The target was a SnoaL-like domain-containing protein from Alphaproteobacteria, or possibly one domain of it: MNTEDESAINRVVNLYGFAVDTQGWELFDQIFTEDVDADYSETSHWRDLATLKSDFAGYHDPFDGTQHTMMNHLVHVDSDKANALTYATWRLIRRGLAGGDFWEGTGWYDDVLVRTAKGWRISSRVCRIIWWGGNPLVNETVPGVKFQLPVNALREERLAGRVRYFDAISQ

The starting design was a 71-residue minibinder: LDYNPEELSPDQKQAVYRIPMKEALAVSREHKRMMAEGAPGMTKAEVEALYERQKEAMRQKYPGHTHSPPI

Computed backbone of the complex, before any changes:
């Protein structure tokens, strides 16, 4: 058990939340590998950091505020690879919308990390929503794009073998 | 609908039907600039009406696609 690695990985995961909430997209270079595989759904799946940064920047540009709360950190380190499982709460604000300014969701990040010469980086991410409330139009930040808000049960995803953290701790 | 879903892998489906965020953002950024700075010969109501037409054009060009939010 390497407590220094676990602390470093938790800092990467926490930095992600603050990077998004400050729209500091350059900080993603400290968070992700250049070839990151980020799976948010069948139709929201990034396979490189440059495209991920561009799409995240566009989606977030119209927000009046966001808050990513990263929590319940679990980390399993195996040499130069690691798995992290993180709960999150997402709070999004866009003022002046019909139906209200506020959207809130909860879910998880299921991350695979690799040790690089510059520290730990997320190389693969699965993000899933458990629950949401408020005005779903808050998410409609990109003209012509419809955003789905499918919900997932962590129990069912684990039973289906789709939460990699649990596979990593099973021996 | 002109594609055969049985012939496309998940990666191919995403590539073929990925909405072009770059194009959509250009429309959104220009609208934001016009609302903040104004547009010659247009009221704010006319700028908003233009944006609604542009959104509809984008939906017609890329129908039926949905995304999960980049949270």
């Amino acid at each position: 058990m390497n407590t220094e690695d676990e602390s470093a990985i938790n800092r990467v995961v926490n930095l992600y939340g603050f990077a998004v909430d400050t729209q500091g997209w350059e900080l993603f270079d400290q968070i992700f590998t250049e070839d990151v595989d980020a799976d948010y759904s069948e139709t929201s799946h990034w396979r490189d950091l440059a495209t991920l940064k561009s799409d995240f920047a566009g989606y977030h540009d119209p927000f009046d505020g966001t808050q990513h709360t990263m929590m319940n950190h679990l980390v399993h380190v195996d040499s130069d690879k690691a798995n992290a499982l993180t709960y999150a709460t997402w709070r999004l604000i866009r003022r002046g919308l019909a139906g209200g300014d506020f959207w809130e969701g909860t879910g998880w990040y299921d991350d695979v990390l690799v040790r690089t010469a510059k520290g730990w980086r997320i190389s693969s991410r699965v993000c899933r929503i458990i629950w949401w409330g408020g005005n779903p139009l808050v998410n409609e930040t990109v003209p012509g794009v419809k955003f789905q808000l499918p919900v997932n049960a962590l129990r069912e995803e684990r039973l289906a073998g789709r939460v990699r953290y649990f596979d990593a701790i099973s021996q | 609908l002109d594609y055969n879903p049985e012939e496309l892998s998940p990666d191919q489906k995403q590539a073929v039907y990925r909405i072009p965020m770059k194009e959509a953002l250009a429309v959104s950024r220009e609208h934001k600039r016009m609302m903040a700075e104004g547009a010659p010969g247009m009221t704010k109501a006319e700028v908003e009406a233009l944006y609604e037409r542009q959104k509809e054009a984008m939906r017609q060009k890329y129908p039926g696609h949905t995304h999960s939010p980049p949270i």

The site included a largely aromatic pocket, lined by target residues such as Trp46, Phe56, Tyr59 and Trp90, which held the binder's tail, Pro69 to Ile71. The preceding binder residues ran along the target loop bearing Val142 to Gln148. Binder helix 1 formed salt bridges with target Arg47, Asp55 and Asp61, while helix 2 met target Pro143.

All structures and binding outcomes described here came from computation, and none was measured. Each variant was compared with the parent sequence, the best design up to that point, and its mutations were kept only if it ranked better.

The first mutation, P20A, replaced a proline in helix 1 that had no consistent contact with the target. Predicted binding was far stronger, and the variant became the parent sequence. Ala20 only grazed target Val142 and Val145, but binder Pro10, Lys13 and Gln14 gained contacts around target Glu42 and Thr43. Proline lacks the amide hydrogen needed for helical hydrogen bonding, so its removal probably let the helix settle better against the target.

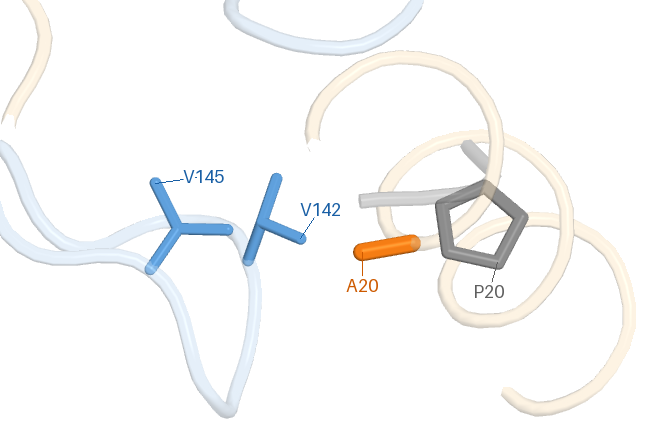
P20A is shown with the old binder laid onto the new pose, the old side chain gray, the new one orange, and target Val142 and Val145 blue. The close-ups each come from a single predicted structure, whose polar contacts are dashed; a bond that most other predictions lack is treated as absent in the text.

K55R exchanged a helix 2 lysine that rested against target Pro143. The mutation was predicted to be neutral. Arginine kept that contact and lay near the like charge of target Arg94. Either side chain could apparently supply the aliphatic surface that met the proline ring.

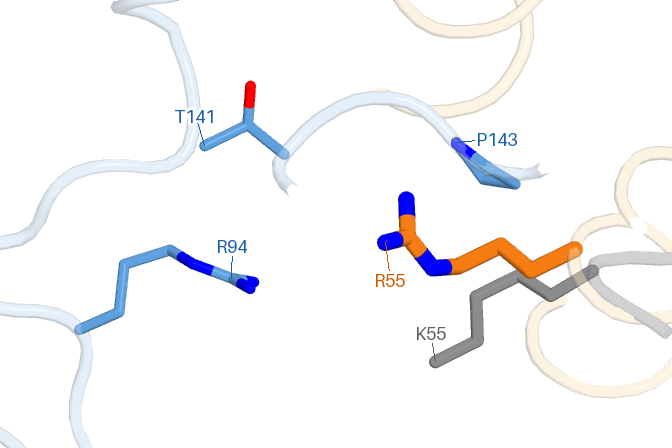
K55R is shown with target Arg94, Thr141 and Pro143.

H67F and I71F were made together in the tail. His67 had hydrogen-bonded to the backbone of target Thr43, and Ile71 had touched target Trp90 and Ile129. The variant ranked worse. Phe67 kept the backbone pairing with target Lys146 and Gln148 but lost the Thr43 bond, while Phe71 added target Trp103. Losing a polar interaction may have outweighed the added packing, although the two effects were not separated.

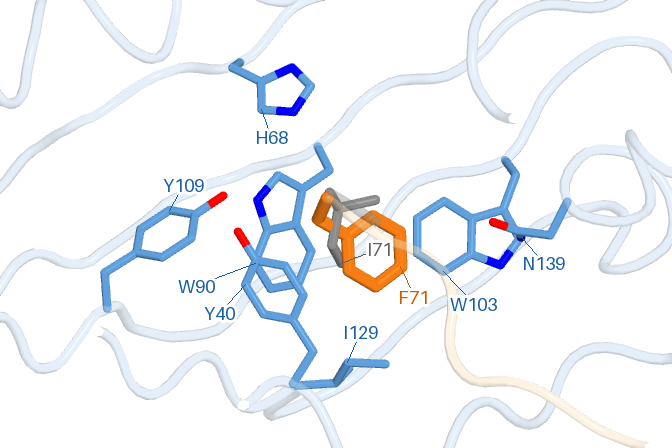
I71F is shown among target Trp90, Trp103, Tyr109 and Ile129.

G64Y put a large ring on a loop glycine whose backbone bonded to that of target Gly144. Predicted binding was essentially unchanged. Tyr64 reached target Val145 and made a backbone bond to Lys146, but binder His65 lost its own bond to that residue, suggesting an even trade.

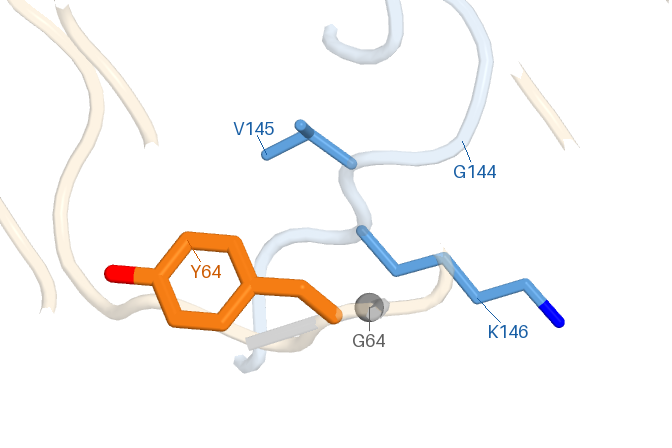
G64Y is shown beside target Gly144, Val145 and Lys146.

Q14F was paired with P70V. In helix 1, Gln14 had touched target Thr43 and Ser44 and hydrogen-bonded to the His45 backbone, while Pro70 had sat against target Trp46, Phe56 and Tyr59. The pair was predicted to impair binding. Phe14 reached target Trp46 but could not make the hydrogen bond, and Val70 kept proline's aromatic neighbours. The cost could have come from the missing bond, a more flexible tail, or both.

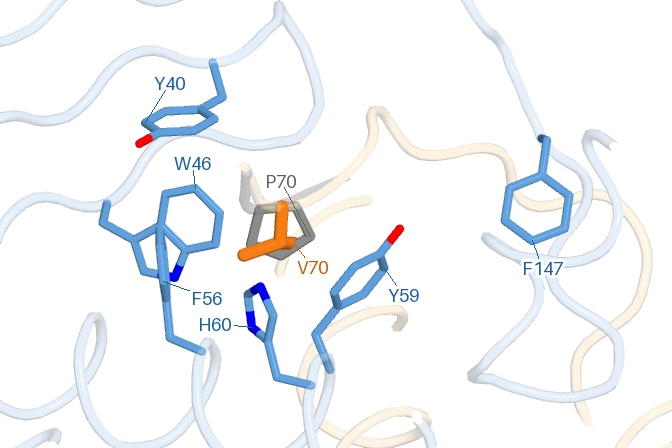
P70V is shown with target Trp46, Phe56, Tyr59 and His60.

Y17F and Y62K replaced a helix 1 tyrosine lying against target Val145 and Phe147 and a helix 2 tyrosine covering target Gly144. Together they were predicted to be deleterious. Phe17 preserved the ring contacts, whereas Lys62 hardly reached Gly144, and binder Gly64 lost its backbone bond there. A looser hold on the target loop was a plausible cause, though the hydroxyl at position 17 might also have mattered.

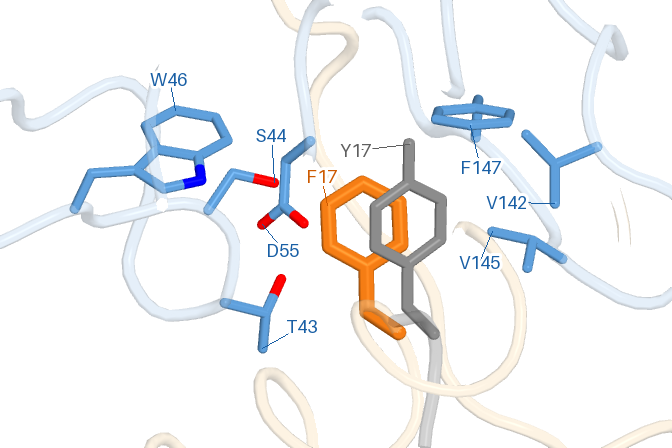
Y17F is shown near target Val142, Val145 and Phe147.

Q14L changed only the glutamine that bonded to the backbone of target His45. Predicted binding was weaker. Leu14 made just marginal contact with target Thr43 and His45, and binder Arg18 no longer lay against target Asp55. Leucine is similar in size to glutamine but cannot hydrogen-bond through its side chain, so this stretch of target backbone seemed to favor the amide.

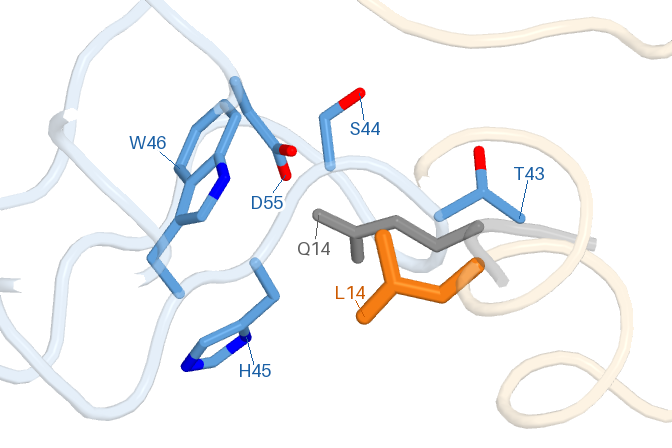
Q14L is shown alongside target Thr43, Ser44 and His45.

P63A altered the loop just after helix 2, where proline only brushed target Gly144. This variant ranked far better and became the parent sequence. Ala63 was equally peripheral, but binder Tyr17 and Ala24 gained contact with target Val142, and binder Met21 with target Tyr59. Some interactions disappeared, including the salt bridge from binder Lys32 to target Asp61. The benefit was probably indirect, with a less constrained loop allowing helix 1 and the tail to fit at once.

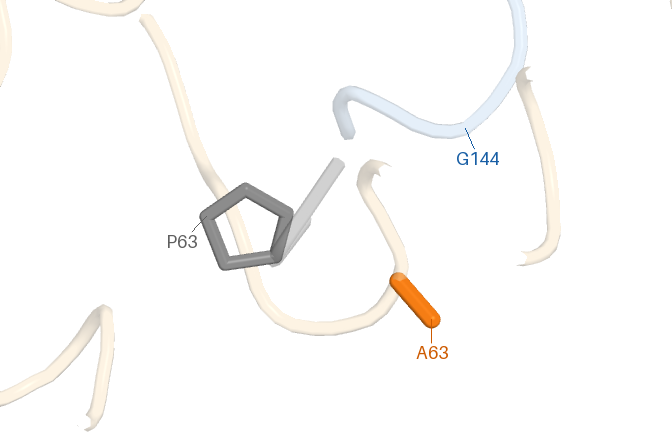
P63A is shown beside target Gly144, with the old binder laid onto the new pose.

H65W enlarged a loop histidine that touched target Val145 and paired with the Lys146 backbone. The change was predicted to be harmless, but brought no gain. Tryptophan made the same contacts, which suggested that the backbone mattered more here than ring size.

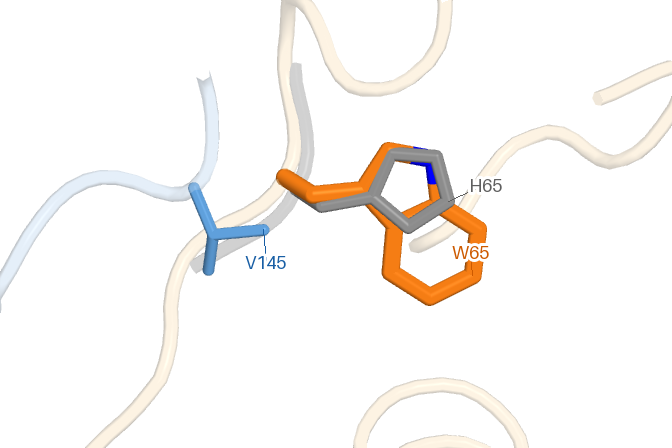
H65W is shown next to target Val145.

T66H and P70I changed a threonine hydrogen-bonded to target Gln148 and the proline nestled against target Trp46, Phe56 and Tyr59. The variant ranked about level with the parent sequence. His66 touched target Lys146 and Gln148 without the hydrogen bond, and Ile70 retained those aromatic partners while its backbone bonded to target His60. The pocket apparently tolerated another hydrophobic residue, at least in this pairing.

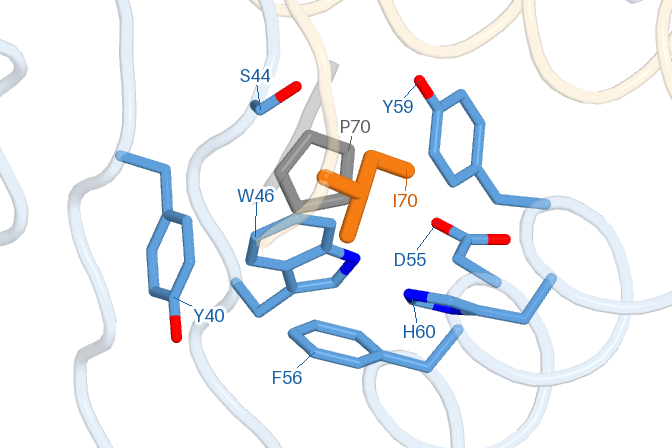
P70I is shown among target Trp46, Phe56, Tyr59 and His60.

H67D and P69E introduced acids into the tail. His67 had bonded to target Thr43, and Pro69 had lain against target Tyr59, Asn139 and Phe147. The combination was predicted to be harmful. Asp67 still bonded to Thr43, and Glu69 gained hydrogen bonds to Tyr59 and Asn139. Removing water from a carboxylate is costly, and such bonds may not have repaid that cost at one or both positions.

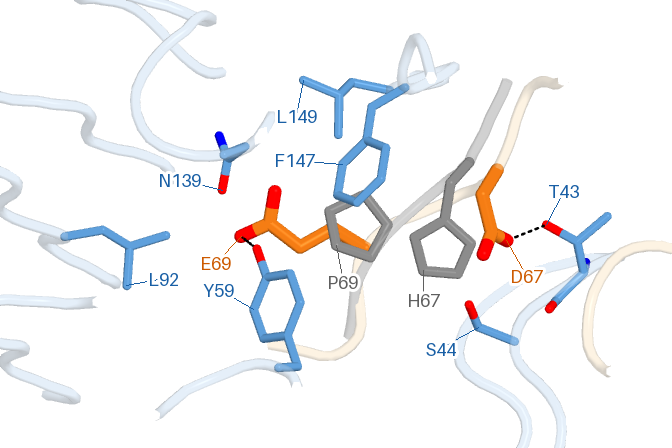
H67D and P69E are shown with target Thr43, Tyr59, Asn139 and Phe147.

I71W enlarged the terminal residue, which touched target Trp90, Trp103 and Ile129. Predicted binding stayed about the same. Tryptophan additionally reached target Leu92, Phe147 and Leu149 and hydrogen-bonded to Asn139. The pocket evidently had room, but the contacts did not explain why filling it brought no advantage.

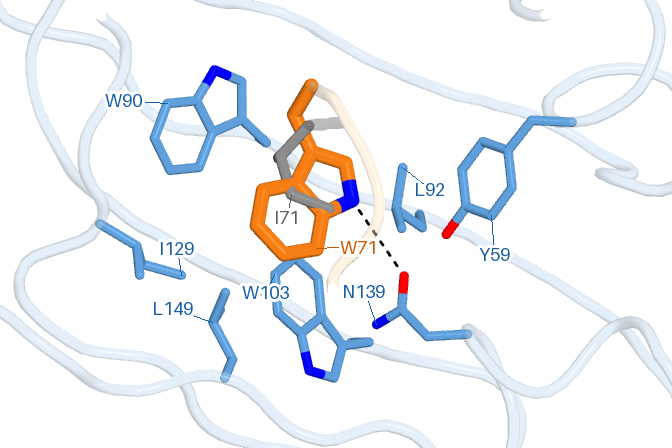
I71W is shown among target Trp90, Leu92, Trp103 and Asn139.

A20Y and H67N replaced an alanine at the edge of target Val142 and the histidine that lay against and bonded to target Thr43. The variant ranked worse. Tyr20 gained little contact despite its size, and Asn67 kept the hydrogen bond but shifted its packing to target Phe147. Unproductive bulk or loss of the histidine ring could have been responsible.

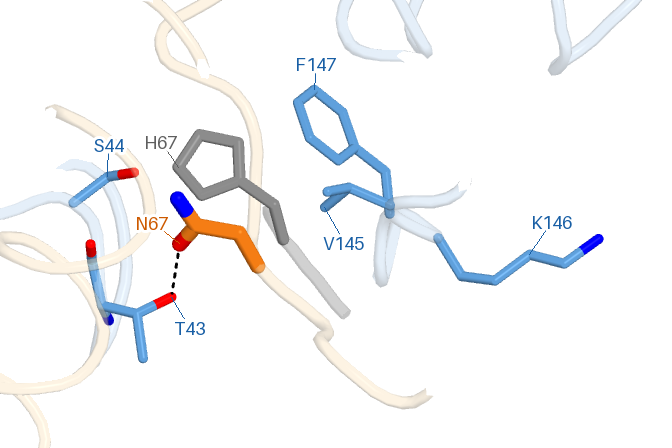
H67N is shown with target Thr43, Lys146 and Phe147.

Q14H was combined with R59T. Gln14 had bonded to the target His45 backbone, and Arg59, in helix 2, had spanned target Pro143 and Gly144. These mutations were predicted to impair binding. His14 bonded instead to target Asp55 and the Thr43 backbone, while the shorter Thr59 no longer reached Pro143. The redirected bonds may have been poor substitutes, or the lost packing may have mattered more.

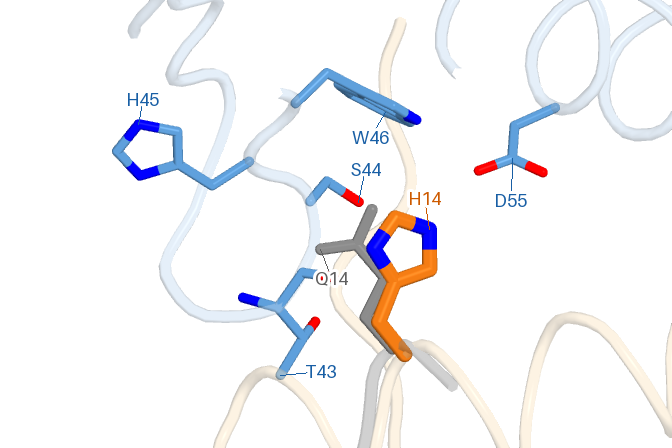
Q14H is shown near target Thr43, His45, Trp46 and Asp55.

M21F and T66E changed a helix 1 methionine contacting target Asp55, Gly58, Tyr59 and Val142, and the threonine bonded to target Gln148. Predicted binding weakened. Glu66 maintained threonine's interactions, but Phe21 lost Tyr59 and Val142. A rigid ring perhaps bridged the target's helix and loop less well than flexible methionine, though the added charge could not be ruled out.

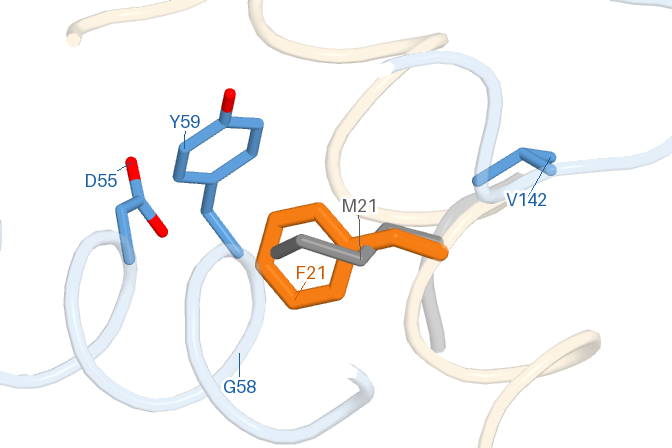
M21F is shown with target Asp55, Gly58, Tyr59 and Val142.

P5Y and I71F altered opposite ends of the binder. Pro5 had no lasting target contact, while Ile71 met target Trp90, Trp103 and Ile129. The pair was predicted to be beneficial, and both mutations entered the parent sequence. Tyr5 likewise made no stable contact. Phe71 added packing with target Leu92, Asn139 and Leu149, and backbone bonds to target Tyr16 and His68. A better pocket fit was plausible, but neither mutation was tested alone. Tryptophan had made similar contacts without benefit, and I71F had ranked worse alongside H67F in an earlier parent sequence.

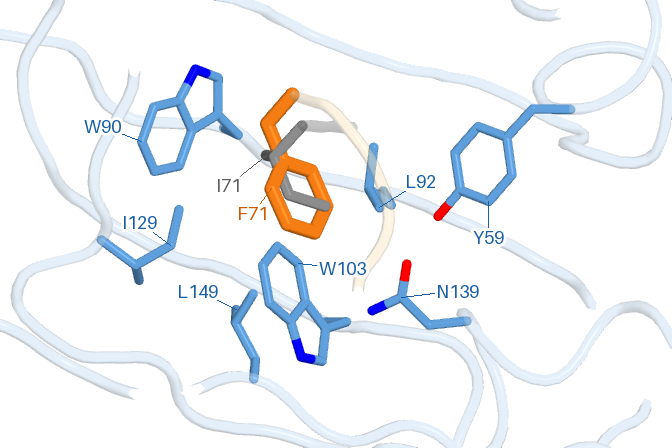
I71F is shown among target Trp90, Leu92, Trp103, Ile129 and Leu149.

P10I and Y17R both fell in helix 1, where Pro10 touched target Glu42 and Tyr17 touched target Val142 and Val145. The variant was predicted to be deleterious. Ile10 merely skimmed target Thr43, and Arg17 left the valines to bond with the Thr43 backbone. Binder Gln14 and Arg18 also lost packing, suggesting that the pair disturbed the seating of the helix.

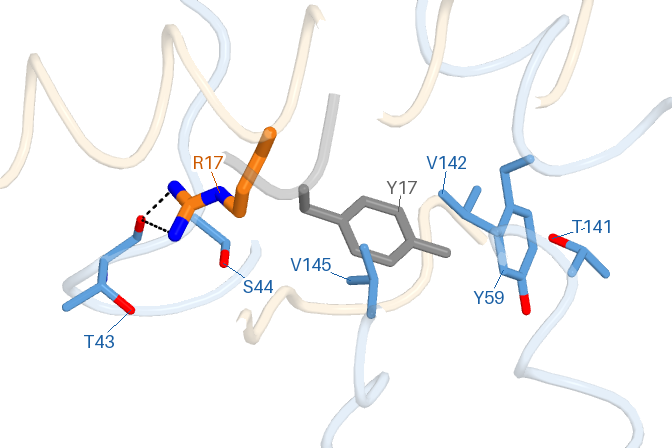
Y17R is shown with target Thr43, Val142 and Val145.

T66F replaced the threonine that hydrogen-bonded to target Gln148. It was predicted to be neutral. Phe66 gave up the bond but lay against target Glu42, Thr43 and Gln148, so broader packing may have offset the loss.

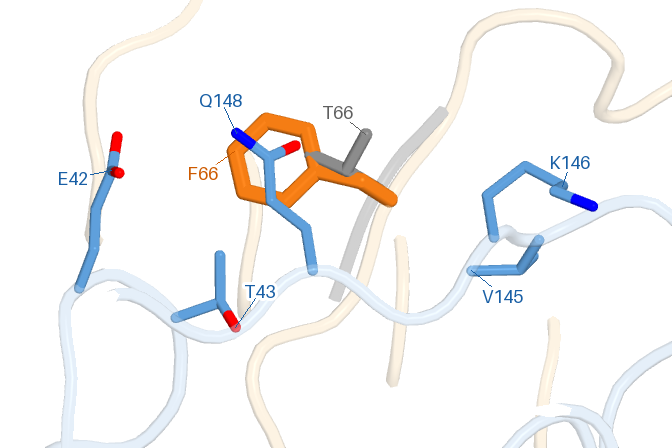
T66F is shown beside target Glu42, Thr43 and Gln148.

The best design carried P5Y, P20A, P63A and I71F, ranked far better than the start, and had a confidently predicted interface: LDYNYEELSPDQKQAVYRIAMKEALAVSREHKRMMAEGAPGMTKAEVEALYERQKEAMRQKYAGHTHSPPF

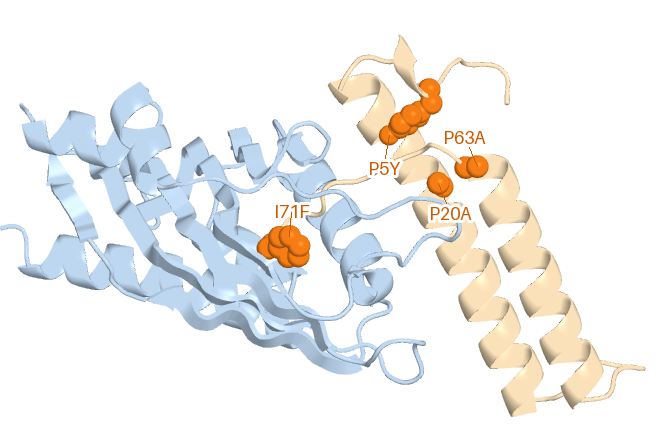
The final complex is shown with the target pale blue, the binder pale orange, and side chains that differ from the start as orange spheres.

For this target, the predictions favored a hydrophobic binder tail in the aromatic pocket, with Pro69, Pro70 and a bulky residue at 71, phenylalanine in the best design. Binder residues 65 to 68 anchored the tail largely through backbone hydrogen bonds. Positions 64 to 66 tolerated aromatic side chains, whereas every variant replacing His67 ranked worse, always with a second mutation present.

On helix 1, the favored design offered Gln14 to the target His45 backbone, Tyr17 to the target's loop valines, and flexible Met21 between target Tyr59 and Val142. Binder Asp11, Arg18 and Arg29 complemented target Arg47, Asp55 and Asp61. On helix 2, the large side chains of Lys55, Met58, Arg59 and Tyr62 covered target Pro143 to Val145.

The largest predicted gains came from alanine in place of proline at binder positions 20 and 63, both at the fringe of the interface. The predictions argued against proline there and against a nonpolar residue at 14. Less certainly, because the evidence came from paired mutations, they disfavored acids at 67 and 69, positive charges at 17 and 62, a rigid ring at 21, and a short side chain at 59.